Designing a minibinder against a VOC family protein

The target is a VOC family protein from Actinomycetes, possibly a single domain of it.

Target sequence: MSCPNGGEDAARAFYGGVLGLPEVAKPPELAAGGGCWFRAERAGLTIELHVGVEPDFAPAGKAHPAFLVDDVDAVAADCSAAGFPVTWDGRFPGYCRFHTADGNGNRVEILQVDGSVSPPAAPSAPSVPVR

Starting binder sequence: SDYFAYGGILLLFMYDDDDGDEYLIRLRIDKKGNKFATVIDMDGDVYEYDLNKASDETREFFAEMFKYAVV

The two are predicted to dock like this:
């Protein structure tokens, strides 16, 4: 995903500050290009988000990040308290979700599995272990 | 270690096509570097992709997402 030049601190406020994703250093050969990376690990799973600087930045229209969380209501409260938008909808069956935006205007969705999958569904969306 | 401040978090993508249909997408890279995608549509149907065996068109569709998020 992307941010404008100088948008890294807004990304840090949202992904680091609200969502609690630890920031990690970019490889030295990429550091001059700006941006910020976030990584978290659990039990053999790694979640990594790369926010890159694009000089002619515009938010993506079709694909945007979605975070599957254990407690969507808790995340919504933290988003609201930090001044990020919270808009609930129920249009995607099987999940409770709300829409928010990072500090650069990227649409972000926060979801919780609605029903039969035990939290935390640590590795995946429900279908991944059946491969 | 535990999930972040909220007990657990998993990074996915939501894709909205031109017709307004939504797809939930999980990207995965195994220990050998093979790339996979799982897509869930609004009917709850699940589609699995092995991107090492997929067409060039299919790989290009997921390629931008892999630049910014890995699992």
């Amino acid at each position: 995903m992307s941010c404008p030049n100088g948008g890294e601190d807004a990304a840090r406020a949202f992904y680091g500050g609200v969502l609690g994703l630890p920031e990690v250093a970019k490889p030295p050969e990429l550091a001059a290009g700006g941006g910020c990376w976030f990584r978290a690990e659990r039990a053999g799973l790694t979640i990594e988000l790369h926010v890159g600087v694009e000089p002619d930045f515009a938010p993506a229209g079709k694909a945007h990040p979605a975070f599957l969380v254990d407690d969507v209501d808790a995340v919504a409260a933290d988003c609201s308290a930090a001044g990020f938008p919270v808009t609930w909808d129920g249009r995607f069956p099987g999940y409770c979700r709300f829409h928010t935006a990072d500090g650069n205007g990227n649409r972000v969705e926060i979801l919780q599995v609605d029903g039969s999958v035990s939290p935390p569904a640590a590795p995946s969306a429900p279908s991944v272990p059946v491969r | 270690s535990d999930y972040f401040a909220y007990g657990g978090i998993l990074l996915l993508f939501m894709y909205d096509d031109d017709d307004g249909d939504e797809y939930l997408i999980r990207l995965r890279i195994d220990k050998k570097g093979n790339k996979f995608a799982t897509v869930i549509d609004m009917d709850g149907d699940v589609y699995e992709y092995d991107l090492n065996k997929a067409s060039d068109e299919t790989r290009e569709f997921f390629a931008e997402m892999f630049k910014y998020a890995v699992v």

All structures here are computed, so every effect on binding is a prediction, not a measurement.

Suppose Ser1 to Glu and Leu11 to Lys were introduced into the starting binder, our initial reference. Ser1 has no stable contact, while Leu11, in the first strand, rests against target Ile47, Leu49 and Phe67. What would happen to binding?

Prediction: It would probably weaken. The variant has no reliable docked position. A likely cause is the charge that lysine brings to a hydrophobic patch, though the two mutations are not tested separately.

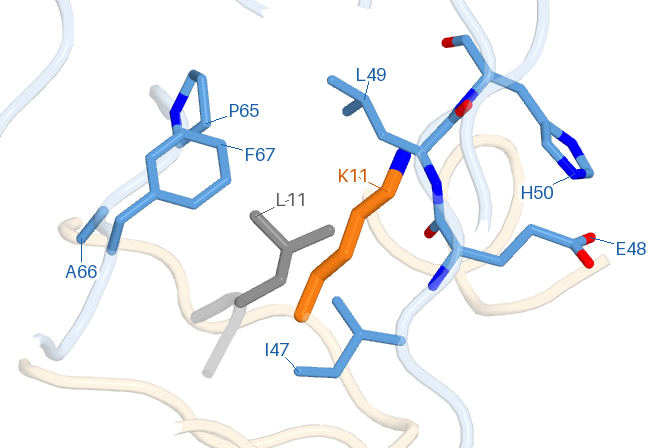
Leu11 to Lys laid onto the earlier pose near target Ile47, Leu49 and Phe67, with the old side chain gray, the new one orange and target residues blue. Throughout, dashed lines are the polar contacts of just the one model drawn; the discussion ignores those that don't recur across predictions.

What verdict would you give Leu24 to Arg with Arg26 to Tyr? Both lie in the binder's second strand, where Leu24 contacts target Phe92 and Tyr95 and Arg26 grazes target Leu45.

Prediction: Strongly unfavourable; binding drops sharply. No convincing complex forms. Arg24 would replace a nonpolar contact with a positive charge near target Arg97, a plausible penalty, although Tyr26 may share the blame.

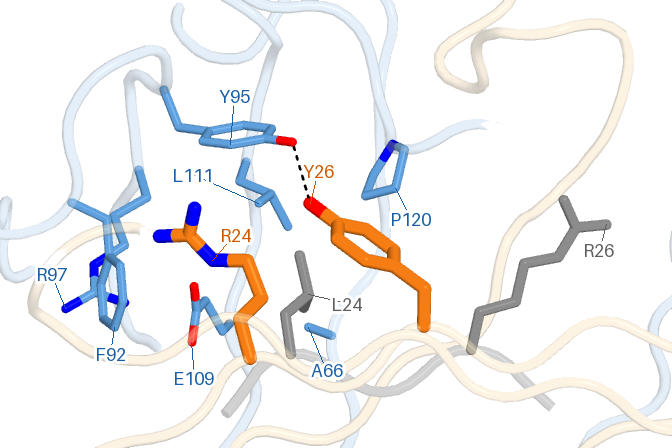
Leu24 to Arg and Arg26 to Tyr, with target Phe92, Tyr95 and Arg97.

Tell me whether Ile9 to Phe with Arg26 to Lys binds better or worse than the reference. Ile9, in the first strand, nestles against target Leu21, Phe67 and Val69; Arg26 only skims the target.

Prediction: Neither; binding looks about equal. Phe9 merely brushes target Ile47, and Lys26 brushes target Tyr95. New packing elsewhere, including binder Met14 on target Leu111 and binder Ile40 on target Phe92, may offset the losses.

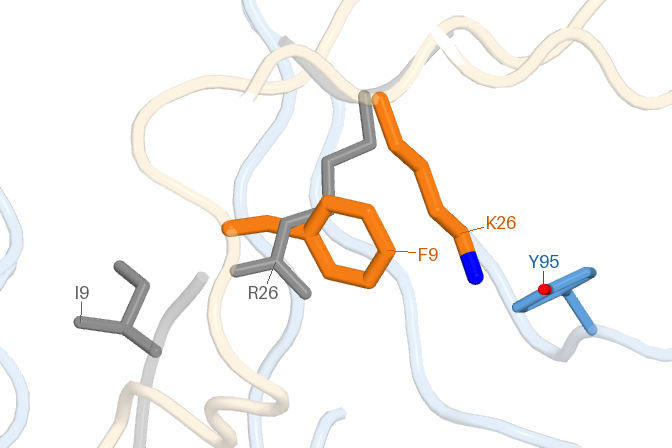
Ile9 to Phe and Arg26 to Lys, with the old binder laid onto the new pose and target Tyr95 drawn.

Suppose the binder received Leu10 to Phe, Arg28 to Ala, Met42 to Leu and Tyr49 to Phe. Leu10 meets target Leu68 through both backbone and side chain, Met42 touches target Phe92, and the others have no lasting contact. How would binding respond?

Prediction: It would likely weaken. The binder's placement becomes uncertain. A bulky ring at position 10 might disturb the pairing of binder and target strands, but any of the four mutations could contribute.

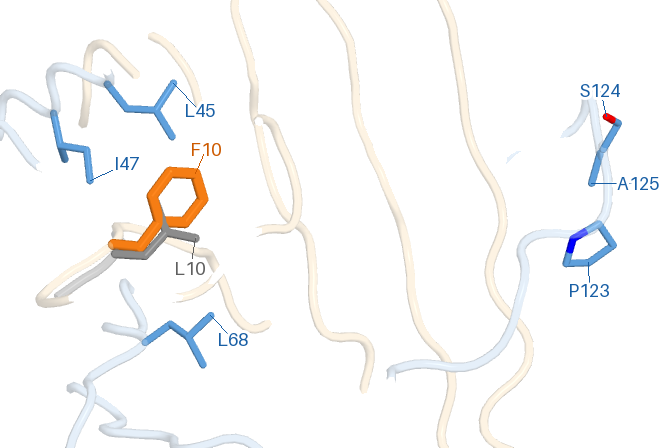
Leu10 to Phe, with target Leu45, Ile47 and Leu68.

What is your verdict on Gly8 to Arg, Met14 to Phe, Tyr15 to Phe and Glu22 to Gly? Along the first strand, Gly8's backbone bonds to target Asp70, Met14 pairs with target His64 and touches Phe92 and Glu109, and Tyr15 lies against target Lys62 and Ala63. Glu22, in the second strand, forms salt bridges with target Arg91 and Arg97.

Prediction: Unfavourable; binding goes down. Arg8 gains a salt bridge to target Asp70, and both phenylalanines keep the old contacts. Gly22, however, gives up the arginine bridges, and glycine is a poor strand former, which may outweigh the gain.

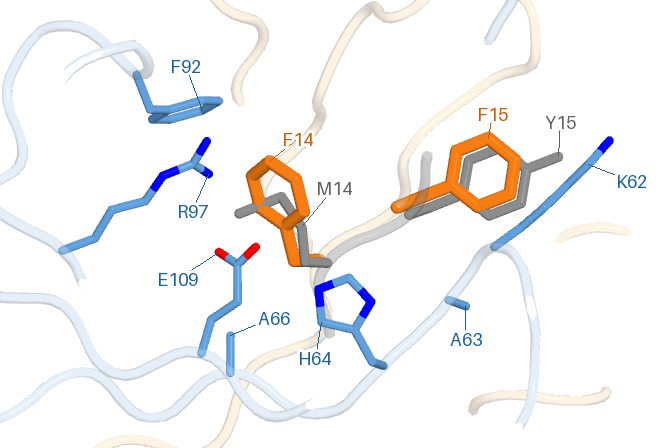
Met14 to Phe and Tyr15 to Phe, with target Lys62, Ala63, His64 and Phe92.

Does Tyr3 to Phe with Tyr15 to Phe leave binding better or worse? Tyr3, in the binder's first helix, lightly touches target Arg42 and Asp70; Tyr15 contacts target Lys62 and Ala63.

Prediction: Neither; it looks much the same. Phe3 settles on target Leu68, and Phe15 stays on target Lys62. Neither hydroxyl seems important in this design.

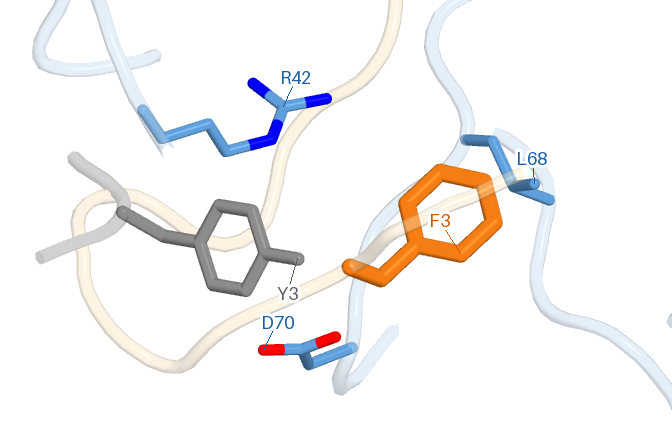
Tyr3 to Phe, with the old binder laid onto the new pose, near target Arg42, Leu68 and Asp70.

Suppose we made Tyr6 to Arg, Leu11 to Gln, Glu22 to Ser and Arg28 to Lys. Tyr6, in the first helix, hydrogen bonds to target Val18 and Asp78 and packs against Leu19, Ala74 and Val75. Leu11 covers its hydrophobic patch, Glu22 holds the target arginines, and Arg28 has no regular partner. What would happen?

Prediction: Binding would probably weaken. Arg6 and Lys28 find no steady partner, Gln11 hardly reaches the target, and Ser22 trades the salt bridges for a hydrogen bond to target Arg97. Lost nonpolar packing and lost charge pairing probably both matter.

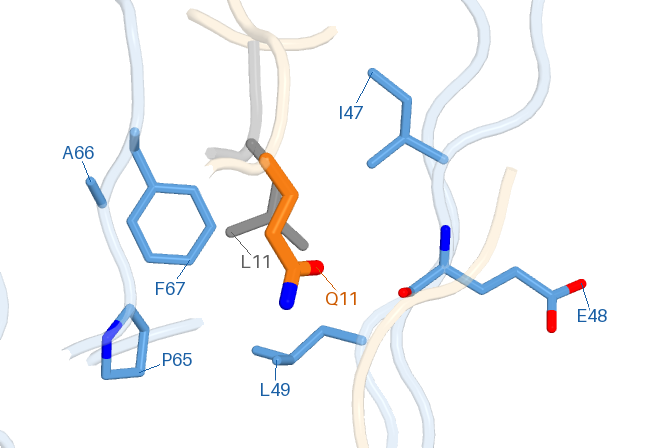
Leu11 to Gln, with target Ile47, Glu48, Leu49 and Phe67.

How would you judge Leu24 to Phe, Glu48 to Asp, Tyr49 to Phe and Lys67 to Gln? Leu24 sits on target Phe92 and Tyr95, Lys67 in the second helix grazes target His50, and the two fourth-strand residues make no steady contact.

Prediction: Unfavourable; binding falls. Phe24 additionally reaches target Leu111, Phe49 meets target Val128, and Gln67's backbone bonds to target His50. Yet binder Leu10, Leu11 and Phe13 each lose packing, suggesting that these gains come at the first strand's expense.

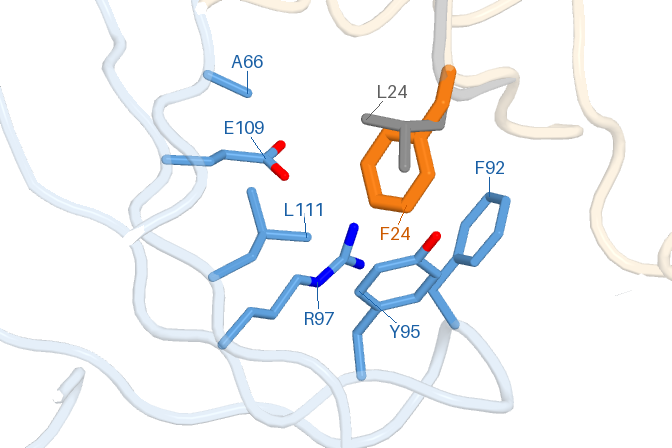
Leu24 to Phe, with target Phe92, Tyr95 and Leu111.

Tell me whether Met42 to Val with Val71 to Ser improves or worsens binding. Met42, in a binder loop, leans on target Phe92, and the terminal Val71 just reaches target Thr46.

Prediction: Neither; binding looks about equal. Val42 touches target Phe92 and Pro93, while Ser71 has no stable contact. A smaller nonpolar side chain apparently suffices at position 42.

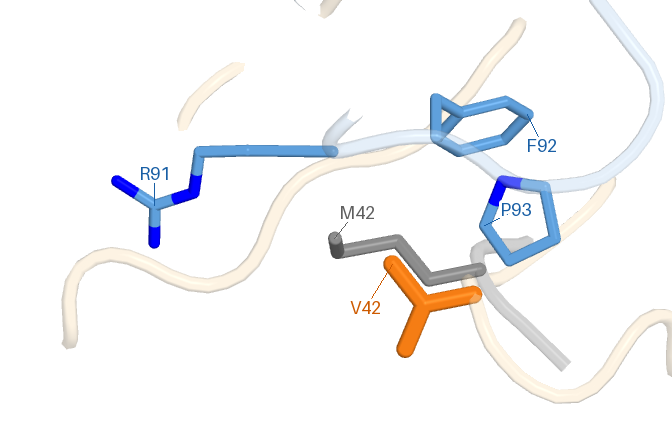
Met42 to Val, with target Arg91, Phe92 and Pro93.

Suppose Tyr3 to Arg and Leu10 to Glu were introduced. Tyr3 skims target Arg42 and Asp70, while Leu10 packs against target Leu68 and pairs with its backbone. What would binding do?

Prediction: It would likely improve, and this variant becomes the reference. Arg3 forms a salt bridge with target Asp78, and Glu10 keeps the backbone pairing without the packing. Binder Asp16 also gains a bridge to target Arg107, while binder Leu11 and Met14 reach target Pro65 and His64 respectively. Better charge pairing may explain the gain, but neither mutation can be credited alone.

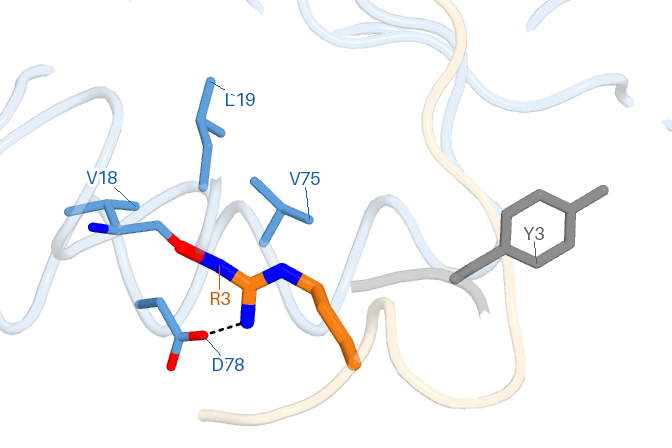
Tyr3 to Arg, with the old binder laid onto the new pose, near target Val75 and Asp78.

What verdict would you give Arg3 to Tyr, Ile9 to Met, Glu10 to Leu and Tyr68 to Arg? Arg3 bridges to target Asp78, Ile9 contacts target Leu19, Leu21, Phe67 and Val69, Glu10 pairs with target Leu68, and Tyr68 in the second helix touches target Met1.

Prediction: Unfavourable; binding goes down. Tyr3 offers target Asp78 only a hydrogen bond, Met9 keeps just target Phe67 and Val69, and binder Asp16 loses its bridge. Leu10 regains its packing and Arg68 bonds to target His50 through the backbone, but undoing the two previous mutations plausibly costs more.

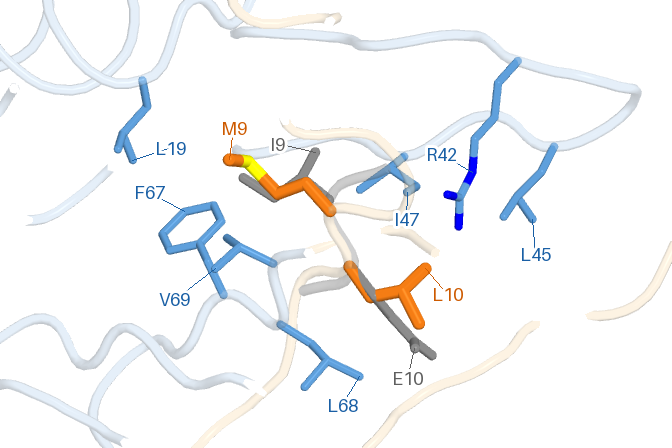
Ile9 to Met and Glu10 to Leu, with target Phe67, Leu68 and Val69.

Is binding better or worse with Leu11 to Ala, Met65 to Val and Val70 to Tyr? Leu11 now lies on target Ile47, Pro65 and Phe67. Near the binder's end, Met65 brushes target Ala63 and Val70 pairs with the backbone of target Glu48.

Prediction: Worse. The binder shifts, Ala11 and Val65 make no lasting contact, Tyr70 only grazes target His50, and binder Ile9 loses most of its packing. Alanine is probably too small for the patch. Together with the lysine and glutamine variants, this suggests that position 11 needs both size and hydrophobicity.

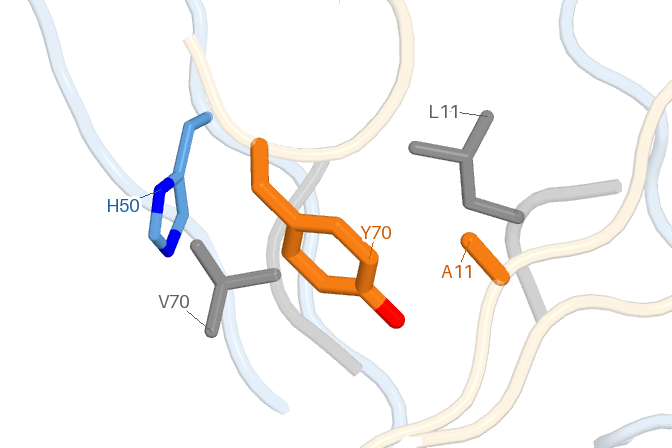
Leu11 to Ala and Val70 to Tyr, with the old binder laid onto the new pose and target His50 drawn.

Suppose the binder carried Arg3 to Lys, Glu10 to Phe, Phe13 to Leu and Tyr15 to Trp. Arg3 binds target Asp78, Glu10 pairs with target Leu68, Phe13 lightly touches target His64 to Ala66, and Tyr15 rests on target Lys62. What would follow?

Prediction: Binding would probably weaken. Leu13 packs on target Ala63 and His64, and Trp15 stays on target Lys62, but Lys3 loses the salt bridge and Phe10 the backbone pairing. Phenylalanine at position 10 again appears in a poorer variant, hinting that it disrupts the strand.

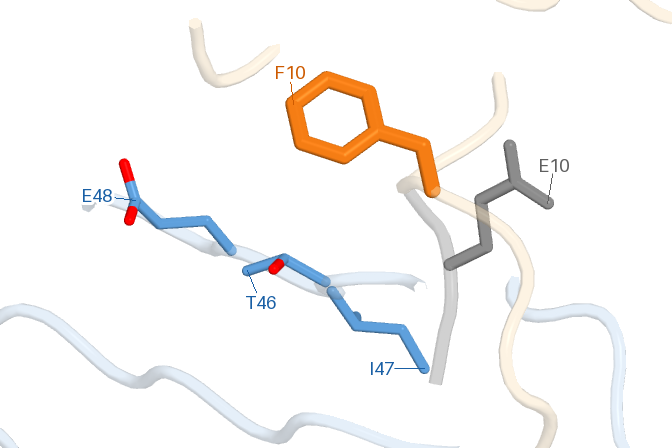
Glu10 to Phe, with the old binder laid onto the new pose, near target Thr46, Ile47 and Glu48.

What is your verdict on Phe4 to Met, Ile9 to Met, Tyr15 to Leu and Glu22 to Asp? Phe4, in the first helix, covers target Leu19 and Gly20. Ile9 occupies its nonpolar site, Tyr15 touches target Lys62, and Glu22 bridges target Arg91 and Arg97.

Prediction: Unfavourable; binding declines. Met9 and Leu15 still pack, but Met4 loses steady contact. Asp22 keeps both bridges yet sits close to the like charge of target Asp89. That repulsion, the missing ring at position 4 and thinner packing by binder Leu11, Leu12 and Met14 could all contribute.

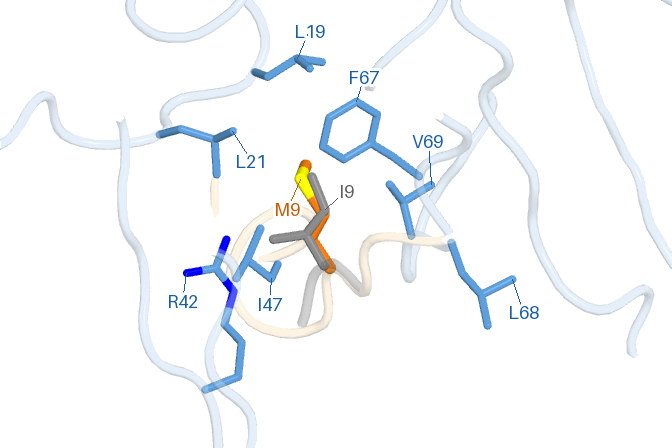
Ile9 to Met, with target Ile47, Phe67 and Val69.

Tell me whether Arg3 to Lys, Phe4 to Tyr, Gly7 to Pro and Glu10 to Gln help or hurt. Arg3 engages target Asp78, Phe4 target Leu19 and Gly20, and Glu10 the backbone of target Leu68; Gly7, in a loop, skims target Arg42 and Asp70.

Prediction: Neither; binding looks about equal. Lys3 loses the salt bridge and Pro7 adds little, but Tyr4 moves onto target Pro22 and Arg42, and Gln10 both pairs and packs with target Leu68. The charges at positions 3 and 10 therefore seem dispensable in this combination.

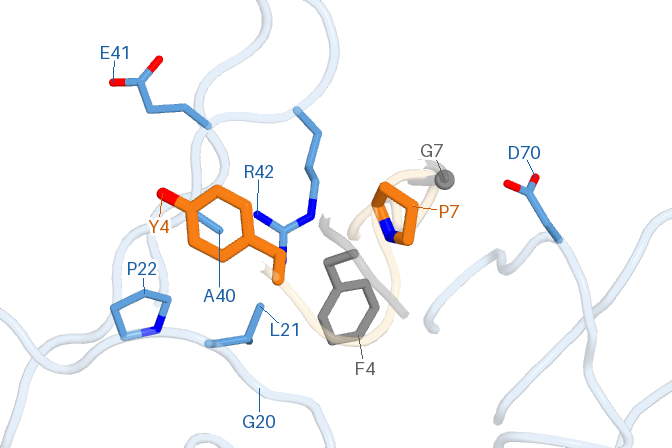
Phe4 to Tyr and Gly7 to Pro, with target Gly20, Pro22, Arg42 and Asp70.

Suppose Gly7 to Met, Gly8 to Arg, Ile9 to Met and Val70 to Gly were introduced. Gly7 hardly touches the target, Gly8's backbone bonds to target Asp70, Ile9 contacts target Leu19, Leu21, Phe67 and Val69, and Val70 pairs with target Glu48. What would happen to binding?

Prediction: It would likely improve, giving a new reference. Met7 packs on target Val69, Asp71 and Val75, Arg8 adds backbone pairing and packing with target Asp70, and Met9 contacts target Ile47, Phe67 and Val69. Gly70 drops its pairing, while binder Tyr47, Tyr49 and Glu57 meet the target's tail. Extending the strand interface is a plausible explanation. Arg8 and Met9 also occur in poorer variants, so context appears to matter.

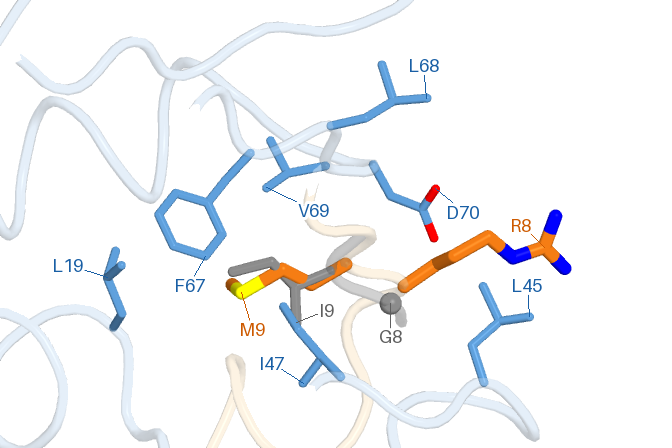
Ile9 to Met and Gly8 to Arg, with target Ile47, Phe67, Val69 and Asp70.

How would you rate Glu10 to Ala with Phe13 to Leu? Both lie in the first strand, where Glu10 pairs with target Leu68 and Phe13 rests on target Pro65.

Prediction: Strongly unfavourable; binding falls steeply. The binder moves, Ala10 loses the pairing, and Leu13 makes only glancing contact. The salt bridges from binder Asp16 to target Arg107 and binder Glu22 to target Arg91 also break. Two smaller side chains may leave the strand poorly seated; both Leu13 variants fare badly, though neither isolates it.

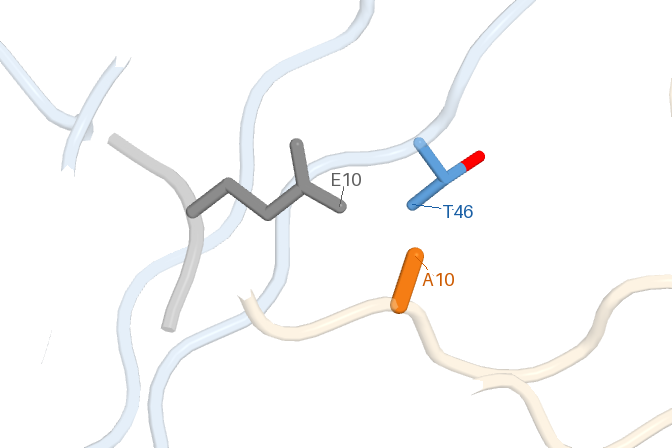
Glu10 to Ala, with the old binder laid onto the new pose and target Thr46 drawn.

Tell me whether Asp21 to Asn, Asp45 to Tyr and Tyr68 to Ala leave binding better or worse. Asp21 has no steady partner, and Asp45, in the fourth strand, grazes target Pro120. Tyr68 touches target Met1, hydrogen bonds to target Ser2 and pairs with the backbone of target His50.

Prediction: Better, and the mutations are kept. Tyr45 packs on target Pro123, Ala68 retains the contacts with target Met1 and His50, and Asn21 remains unengaged. Binder Met9 also reaches target Leu21. An aromatic ring suits a proline surface, which may account for part of the gain.

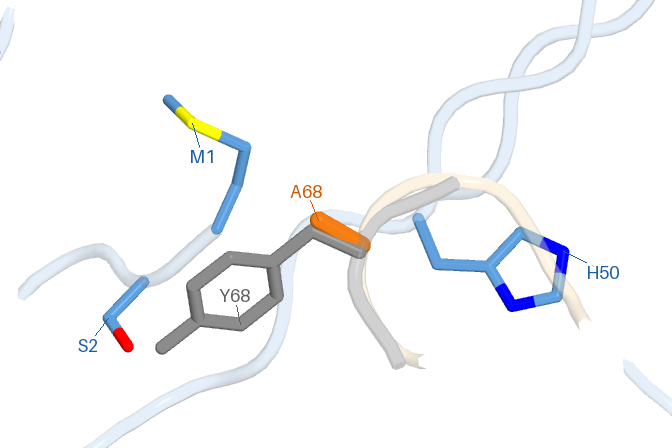
Tyr68 to Ala, with target Met1, Ser2 and His50.

This variant is the best overall, with a confidently modelled interface and predicted binding far better than the start's. It carries Arg3, Met7, Arg8, Met9, Glu10, Asn21, Tyr45, Ala68 and Gly70.

Final binder sequence: SDRFAYMRMELLFMYDDDDGNEYLIRLRIDKKGNKFATVIDMDGYVYEYDLNKASDETREFFAEMFKAAGV

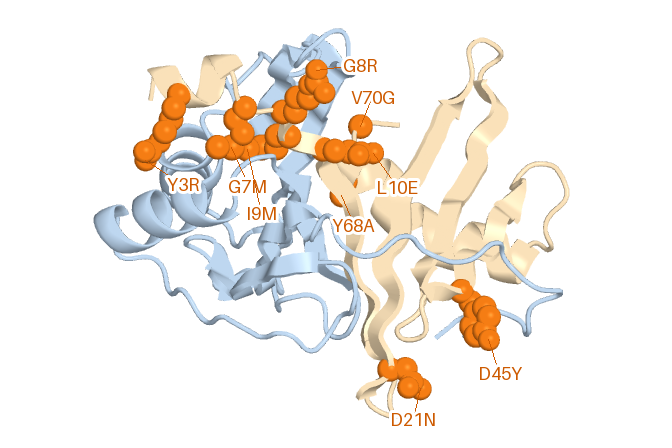
The whole final complex, with the target pale blue, the binder pale orange and side chains that differ from the start as orange spheres.

Above all, the predictions favor a binder strand whose positions 8, 10, 12, 14 and 16 pair with the backbone of target Asp70, Leu68, Ala66, His64 and Lys62. Between these, they favor methionine or isoleucine at 9 and leucine at 11 against target Ile47, Phe67 and their neighbours, and phenylalanine at 13 on target Pro65. Glutamate or glutamine suits position 10.

Around that strand, the favored binder places Phe4 and Met7 near target Val75, and nonpolar side chains at 14, 24 and 42 around target Phe92. Its Tyr45, Tyr47 and Tyr49 lie along the target's proline-rich tail. Binder Glu22 meets target Arg91 and Arg97, binder Asp16 meets target Arg107, and binder Arg3 adds a seemingly optional bridge to target Asp78.

The predictions argue against polar or tiny residues at binder position 11, phenylalanine or alanine at 10, leucine at 13, arginine at 24, and shortening Glu22. Since every variant combines mutations, these preferences remain inferences.